Biochemist: The target is a CatB-related O-acetyltransferase from Bacteroides salyersiae, and the binder is a nanobody, numbered sequentially along its chain.

Target: MRFEFLFRNRFCRGIIAIYHTYFSFKRSSLAYCHESVRIGTPFIVGNPKNVFLYENVSIGGGEISATNAKFIMKKNSVCSSGLMVRTGNHYQEVGKLFRLIDDAYKLEHGLVEKFDKDVVVEEDVWLGVNVTLLSGVTVGRGAIVAAGSVVTKDVPPYSVVGGVPARFIKFKWPLEDILKHERIIYTVDERISENKLVEIVGQYCK

Starting design: QVQLVETGGGLVQPGGSLRLSCTASGFTFSKDFNTWYRQAPGKQRELVAVIAPEDGGTNYTDSVRGRFTISRDNTKNMVYLQMNSLKPEDTAVYYCNVVTKDSWGQGTQVTVSS

The two are predicted to dock like this:
Amino acid sequence: MRFEFLFRNRFCRGIIAIYHTYFSFKRSSLAYCHESVRIGTPFIVGNPKNVFLYENVSIGGGEISATNAKFIMKKNSVCSSGLMVRTGNHYQEVGKLFRLIDDAYKLEHGLVEKFDKDVVVEEDVWLGVNVTLLSGVTVGRGAIVAAGSVVTKDVPPYSVVGGVPARFIKFKWPLEDILKHERIIYTVDERISENKLVEIVGQYCK
Amino acid sequence: QVQLVETGGGLVQPGGSLRLSCTASGFTFSKDFNTWYRQAPGKQRELVAVIAPEDGGTNYTDSVRGRFTISRDNTKNMVYLQMNSLKPEDTAVYYCNVVTKDSWGQGTQVTVSS
Repeated sequence: MRFEFLFRNRFCRGIIAIYHTYFSFKRSSLAYCHESVRIGTPFIVGNPKNVFLYENVSIGGGEISATNAKFIMKKNSVCSSGLMVRTGNHYQEVGKLFRLIDDAYKLEHGLVEKFDKDVVVEEDVWLGVNVTLLSGVTVGRGAIVAAGSVVTKDVPPYSVVGGVPARFIKFKWPLEDILKHERIIYTVDERISENKLVEIVGQYCK
Repeated sequence: QVQLVETGGGLVQPGGSLRLSCTASGFTFSKDFNTWYRQAPGKQRELVAVIAPEDGGTNYTDSVRGRFTISRDNTKNMVYLQMNSLKPEDTAVYYCNVVTKDSWGQGTQVTVSS
């Protein structure tokens, strides 16, 4: 009787621990999570008060580590499963072992802002399954990041990128259609300037 | 160029109230997330409250939930933090911030002491 009670109590604790591991994520723990945001499981967030999820964002699951910097995912952006985000980066120093250069070392030596940088996903971005976003990258409005990519540098607006490390493949549309899309979808205050878009597309189409 | 100015700080007894204000030049608050952060001496800057663009949805860090209220007046282009039931641990410099612009004001000191 006591043995069966103790066994059932340990079994119940095991089930509770499994439940909390996979289902304990709370949206209110984020800095902001709009009520329209959809999040798949499992979803693990380190430093959740550095994470901002705008309206109509969808994340099919993954892991976000927002160390000393923010993760911001803007309106209507969608990620498939397996999203990996790291705002933190490691400083390396000649003559010092890696494990001796931690966040405390970076803070004491004024290195936090240099190595821990925001990750921003702009509006209307599509991130494929198992995409990794590294410290300091911005994924430009309307971009597509191919499945399995590791993004180490900024992604131009309206571009398709992919690979490890991710590289430019093409723009989604000809410049004229990008400009038309901007005029239809965004107000004058919200638009990327046409001169800036001309410049960006010109850099990649030669 | 975005400039943010915080006002309304001061010395207050525990249990008291203060209302902080944030004004901006060169920016419209309703278009982006607006946040309040605070930094106590020797500590990292921490999030206090968030208000969303458009619909004005809010969130708070657990230590202030139910005591602090963030709000925005779109006609005056101002963001507020109403702080009630103040505790000594609320003592800090308070900063308003616009998340998408990474813009910070100079801050306003709040001191809660008997």

How does it sit?

Structural biologist: All structures and binding changes here are computed, not measured. The nanobody's F33, V50 and A52 cover a patch formed by target A31, Y32, F52 and Y54. In CDR2, N59 hydrogen-bonds to the target backbone, while CDR3 lies across target K70, I72 and K74.

Biochemist: The first round makes F33H and V98I. F33 rests against target Y32 and Y54, while V98 has no lasting contact. How well does this bind?

Structural biologist: Probably better than before, so it becomes the working design. H33 keeps both tyrosine contacts, I98 stays clear, and binder E54 loses its salt bridge to target K75. A smaller, polar ring may suit the tyrosines, but the contacts don't explain the gain.

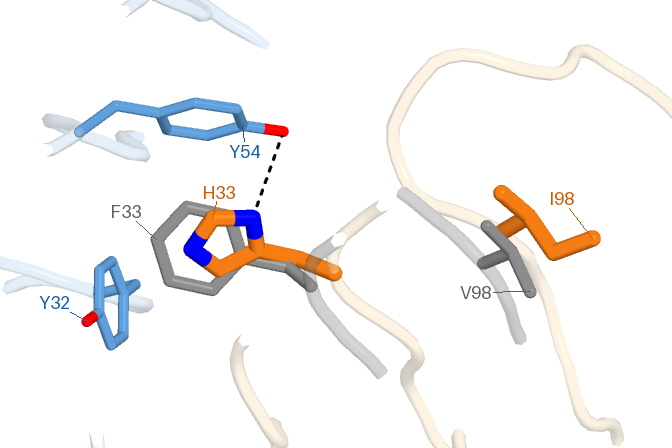
F33H and V98I near target Y32 and Y54, with old side chains gray, new ones orange and target residues blue. Here and below, any dashes link polar atoms that lie close in one sampled model; only those that persist from model to model count as bonds in the text.

Biochemist: Next come G56A, N59H and V99I. G56's backbone hydrogen-bonds to target Y32, N59 to the backbone of target L30 and A31, and V99 touches target F52, I72 and the K70 backbone. How does recognition change?

Structural biologist: It is predicted to worsen sharply, so we keep the working design. The variant cannot be placed reliably. All these positions grip the target, so any could be responsible.

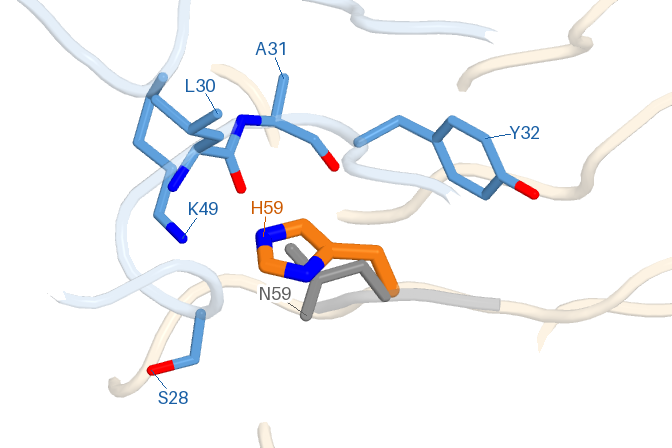
N59H, overlaid on the earlier pose, beside target S28, L30, A31 and Y32.

Biochemist: Rate A52G with N59Y: helps, hurts or neutral? A52 leans on target Y32, and N59 holds that backbone.

Structural biologist: It hurts badly in the prediction and is dropped. No trustworthy binding mode emerges. Glycine removes a methyl contact, and tyrosine probably cannot reproduce the short amide's hydrogen bonds.

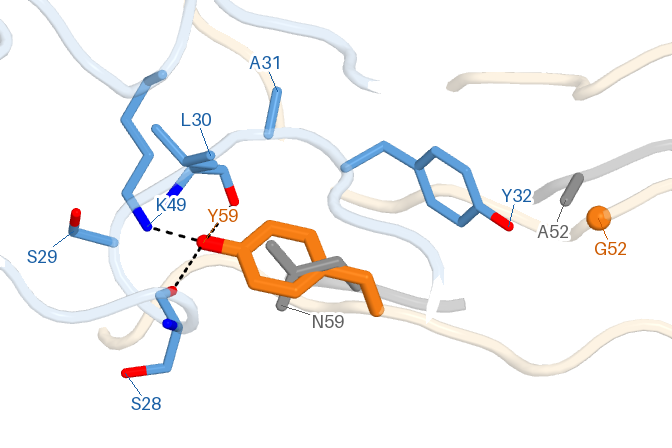
N59Y and A52G near target L30, A31 and Y32.

Biochemist: Do D32M, G56W and N59Y compromise binding? Binder D32 hydrogen-bonds to target Y54, G56 to target Y32, and N59 to the backbone beside it.

Structural biologist: Yes, severely, by prediction, and they are discarded. The placement is again uncertain. Two large aromatics may crowd CDR2 against the target loop.

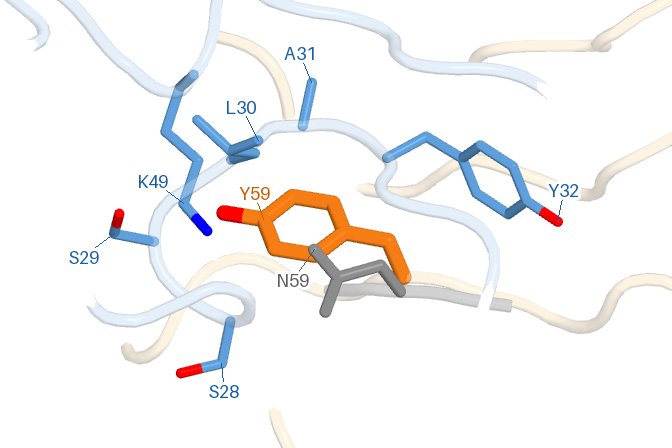
N59Y, overlaid on the earlier pose, beside target L30, A31 and Y32.

Biochemist: Now H33F, E54G and I98V. H33 meets target Y32 and Y54, and the other two have no stable partner. How well does it bind?

Structural biologist: Probably less well, so the working design stands. F33 adds target F52, binder V50 trades target Y32 for A31, and binder V99 settles against target K70. Extra contacts evidently guarantee nothing. Undoing the first round plausibly costs something, though E54G clouds the comparison.

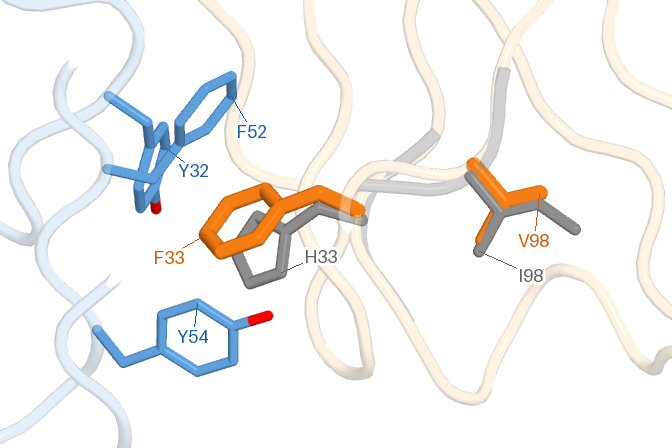
H33F and I98V with target Y32, F52 and Y54.

Biochemist: What do D32T, G57P and V99G do to recognition? D32 bonds to target Y54, G57 grazes target Y32, and V99 contacts target F52, K70 and I72.

Structural biologist: Modelled recognition worsens, and none is kept. The nanobody shifts. T32 and G99 only brush the target, P57 loses touch, and N59 lets go of target L30. Binder H33 and Y37 find new hydrogen bonds, but these apparently cannot compensate. Losing valine's hydrophobic bulk is a likely contributor.

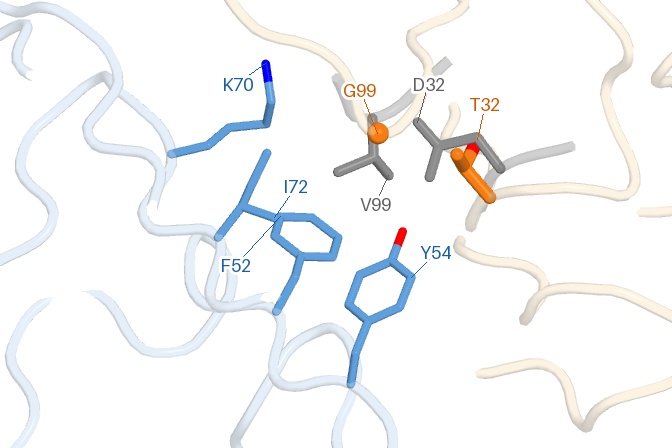
V99G and D32T near target F52, Y54, K70 and I72.

Biochemist: How would you rate H33F, T35Q and G56I? H33 lies against the target tyrosines, T35 against target F52, and G56 bonds to target Y32.

Structural biologist: They are expected to hurt greatly and are set aside. No dependable complex appears. F33 has been accommodated before, which points toward the longer glutamine or the branched isoleucine replacing a flexible glycine.

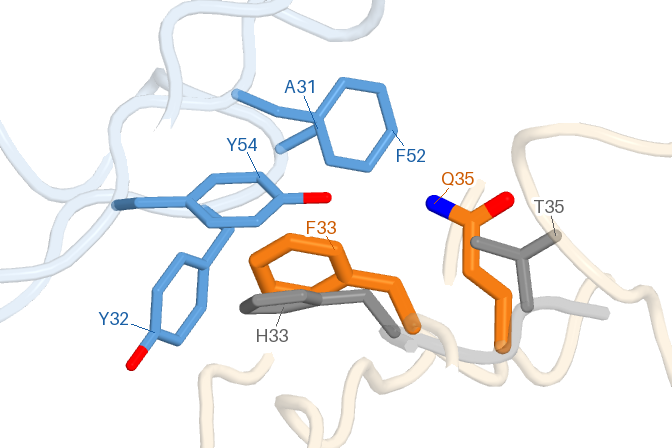
H33F and T35Q among target A31, Y32, F52 and Y54.

Biochemist: Do H33M, N59F and K101L compromise binding? H33 touches the tyrosines, N59 bonds to the target backbone, and K101 skims target K70.

Structural biologist: Yes, the predicted loss is large, so we leave them. The docking is unresolved. Phenylalanine has no polar group to offer the backbone, which fits the other ring substitutions at 59, although none was made alone.

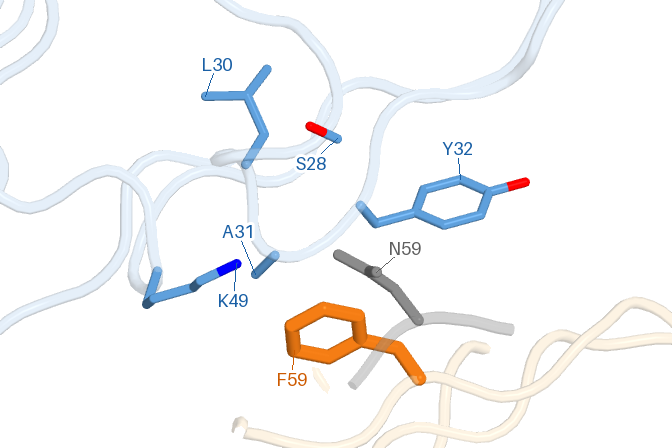
N59F beside target S28, L30, A31 and Y32.

Biochemist: Then K31H, N97Y and V99I. K31 forms a salt bridge with target D189, N97 brushes target K70, and V99 sits against target F52 and I72. How well does it bind?

Structural biologist: Probably far less well, and the working design stays. There is no credible placement to inspect. Mostly neutral histidine would weaken the salt bridge, and the larger CDR3 residues may not fit.

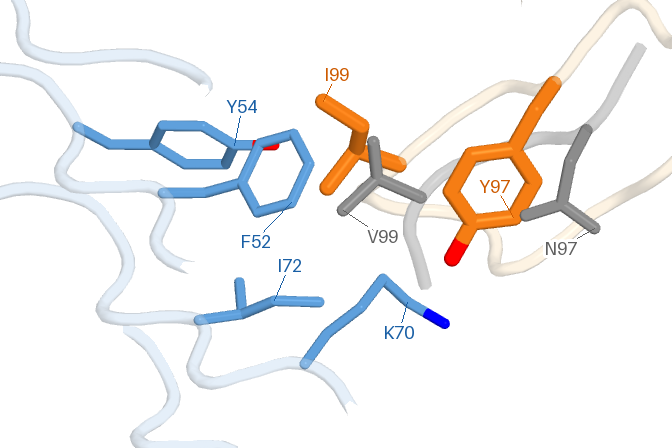
V99I and N97Y near target F52, Y54, K70 and I72.

Biochemist: How do D32W and G56Y alter recognition? The original residues hydrogen-bond to target Y54 and Y32, respectively.

Structural biologist: Computed recognition worsens greatly, so neither is retained. W32 finds no lasting partner. Y56 keeps the backbone bond and adds contacts with target H34 and E55, so that bond alone is insufficient. Perhaps the loop needs glycine's backbone freedom, though tryptophan could share the blame.

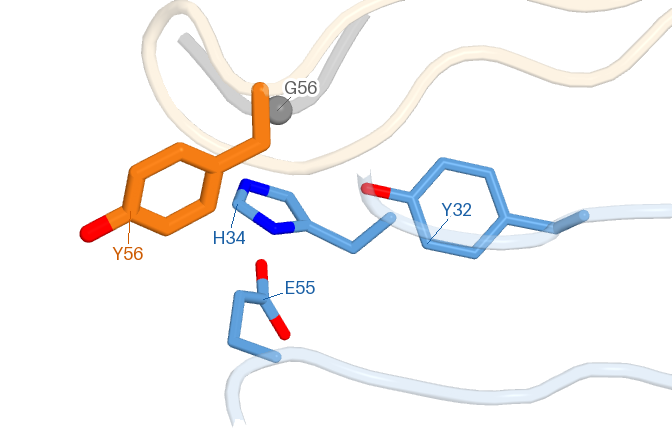
G56Y beside target Y32, H34 and E55.

Biochemist: Rate T35S, K101P and D102S. T35 touches target F52, K101 skims target K70, and D102 has no steady contact in the working design.

Structural biologist: They are predicted to help, and all carry forward. S35 and P101 make no lasting contact, but S102 hydrogen-bonds to target K70, and binder T100 gains target I72. Serine may serve the lysine without repelling nearby target D118, while proline may stiffen the loop. Their contributions cannot be separated.

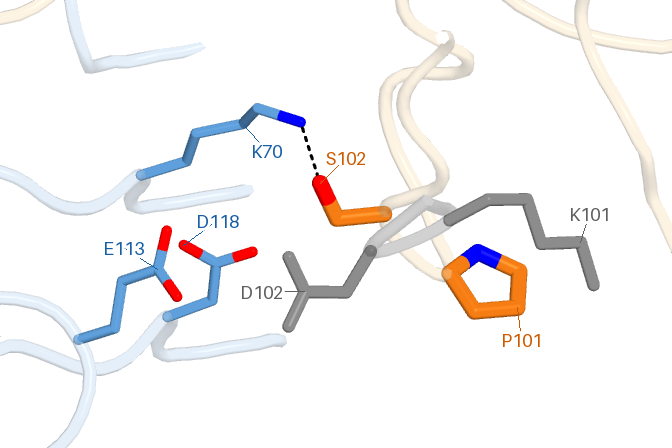
D102S and K101P near target K70, E113 and D118.

Biochemist: Do D32E and T100S compromise binding? D32 bonds to target Y54, and T100 rests on target I72 and K74.

Structural biologist: No, the prediction improves, and both join the working design. E32 gives up its hydrogen bond, so that bond looks dispensable. S100 keeps I72 and now hydrogen-bonds to K74. Shedding a methyl may let the hydroxyl turn toward the lysine.

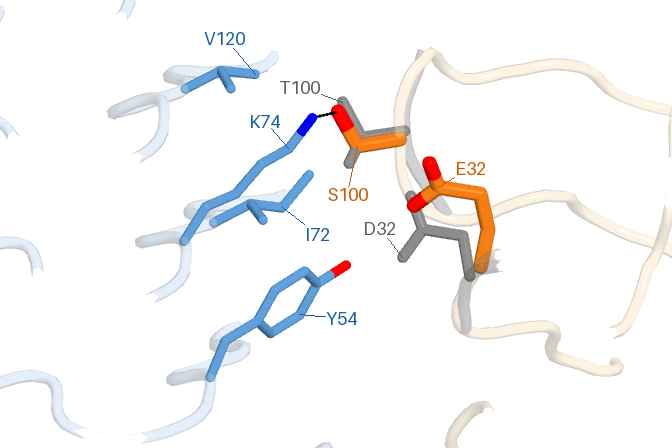
T100S and D32E near target Y54, I72, K74 and V120.

Biochemist: Next are G57Y and S100L. G57 grazes target Y32, and S100 engages target I72 and K74. How well does this bind?

Structural biologist: Probably much less well, so we drop both. Y57 leans on Y32, and L100 reaches target V120 but cannot hydrogen-bond to K74. Binder E32 bonds to target Y54, while binder K31 loses target D189 and V50 loses target F52. The added bulk may unsettle the wider fit.

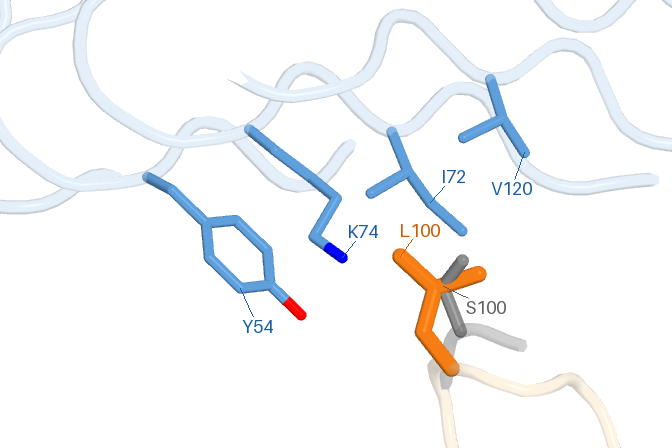
S100L beside target I72, K74 and V120.

Biochemist: What happens to recognition with V50E and P101D? V50 nestles against target A31 and F52, and P101 has no regular partner.

Structural biologist: It worsens steeply in the model, and both are rejected. E50 only skims its patch, and binder N59 loses target S28 and L30. D101's backbone bonds to target K70, and binder S102 to target D118, apparently without making up the loss. A carboxylate on a hydrophobic patch is the likeliest problem.

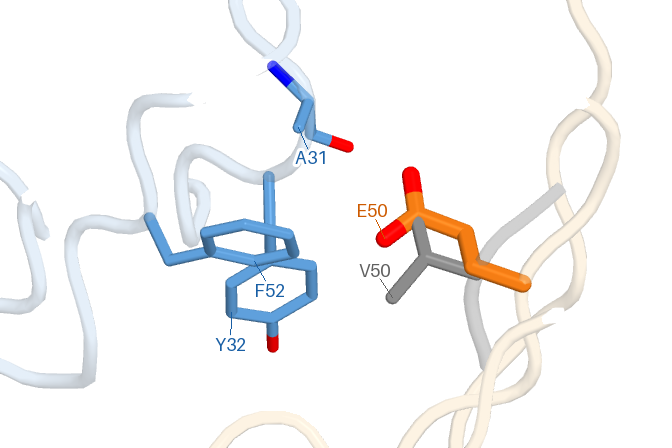
V50E facing target A31, Y32 and F52.

Biochemist: Your rating for G57T, N59L and S100E? G57 brushes target Y32, N59 bonds to the backbone of target S28, L30 and A31, and S100 engages target I72 and K74.

Structural biologist: They hurt heavily, by prediction, and are not kept. T57 loses contact. L59, about asparagine's size, merely grazes A31, suggesting that the amide's polarity matters. E100 forms a salt bridge with K74 but approaches target E122, whose like charge may offset it.

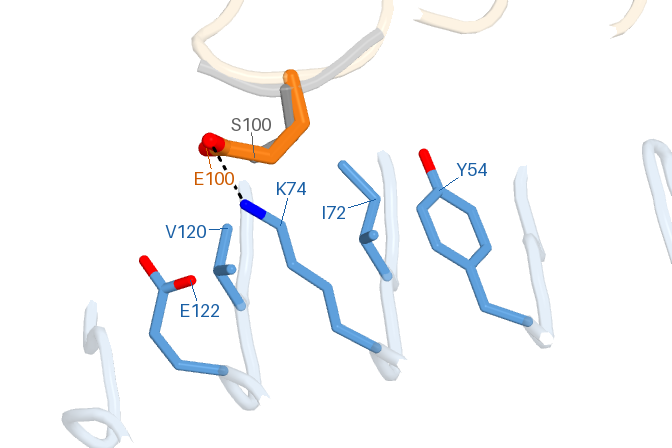
S100E among target I72, K74, V120 and E122.

Biochemist: Do S100T and P101R compromise binding? S100 touches target I72 and bonds to K74, while P101 has no steady contact.

Structural biologist: Yes, predicted binding falls, and the working design remains. T100 touches K74 without the hydrogen bond and loses I72. R101's backbone bonds to target K70, but binder S102, Q44 and R45 lose target K70, N68 and E113, respectively. Replacing proline may loosen the loop, though threonine could also contribute.

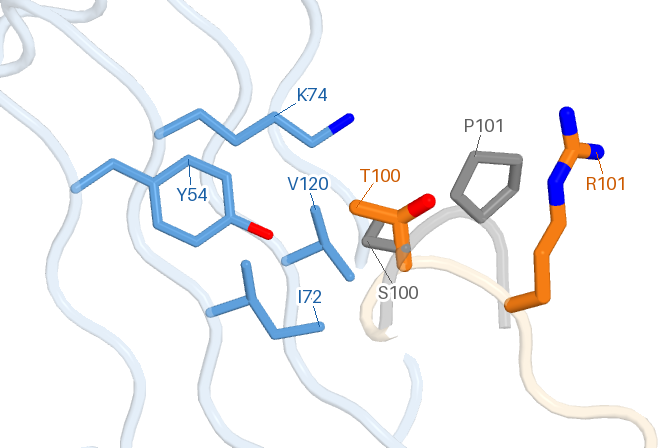
S100T and P101R near target Y54, I72, K74 and V120.

Biochemist: Which design is best overall?

Structural biologist: The one carrying D32E, F33H, T35S, V98I, T100S, K101P and D102S. It is predicted to bind far better than the start, with a confidently modelled interface.

Final design: QVQLVETGGGLVQPGGSLRLSCTASGFTFSKEHNSWYRQAPGKQRELVAVIAPEDGGTNYTDSVRGRFTISRDNTKNMVYLQMNSLKPEDTAVYYCNIVSPSSWGQGTQVTVSS

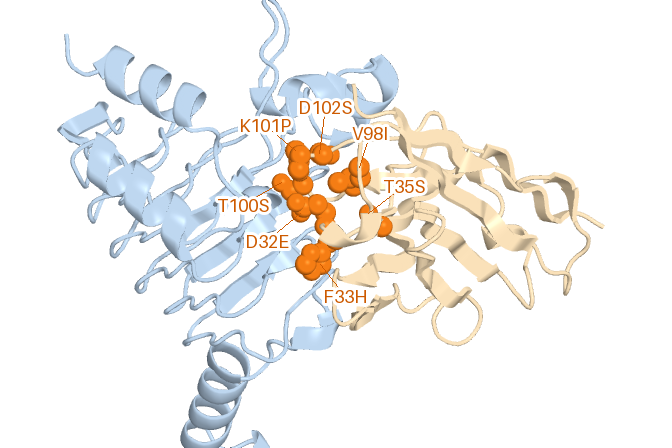
The final complex, with the target pale blue, the binder pale orange and side chains that differ from the start as orange spheres.

Biochemist: So what does this target want from a binder?

Structural biologist: The predictions favor compact hydrophobic residues on the patch around target A31, Y32, F52 and I72, namely binder V50, A52 and V99, with H33 against the tyrosines. They favor asparagine at binder 59 for the target's loop backbone, and glycines at 56 and 57. Small polar residues at binder 97, 100 and 102 suit target K70 and K74, with proline at 101. At the edges, binder K31 and R45 pair with target D189 and E113.

They disfavor charge at binder 50, rings or leucine at 59, larger residues at 56, 57 and 100, and either glycine or isoleucine at 99. Since the mutations always came in groups, these preferences are inferences. The most consistent are to keep N59 and G56.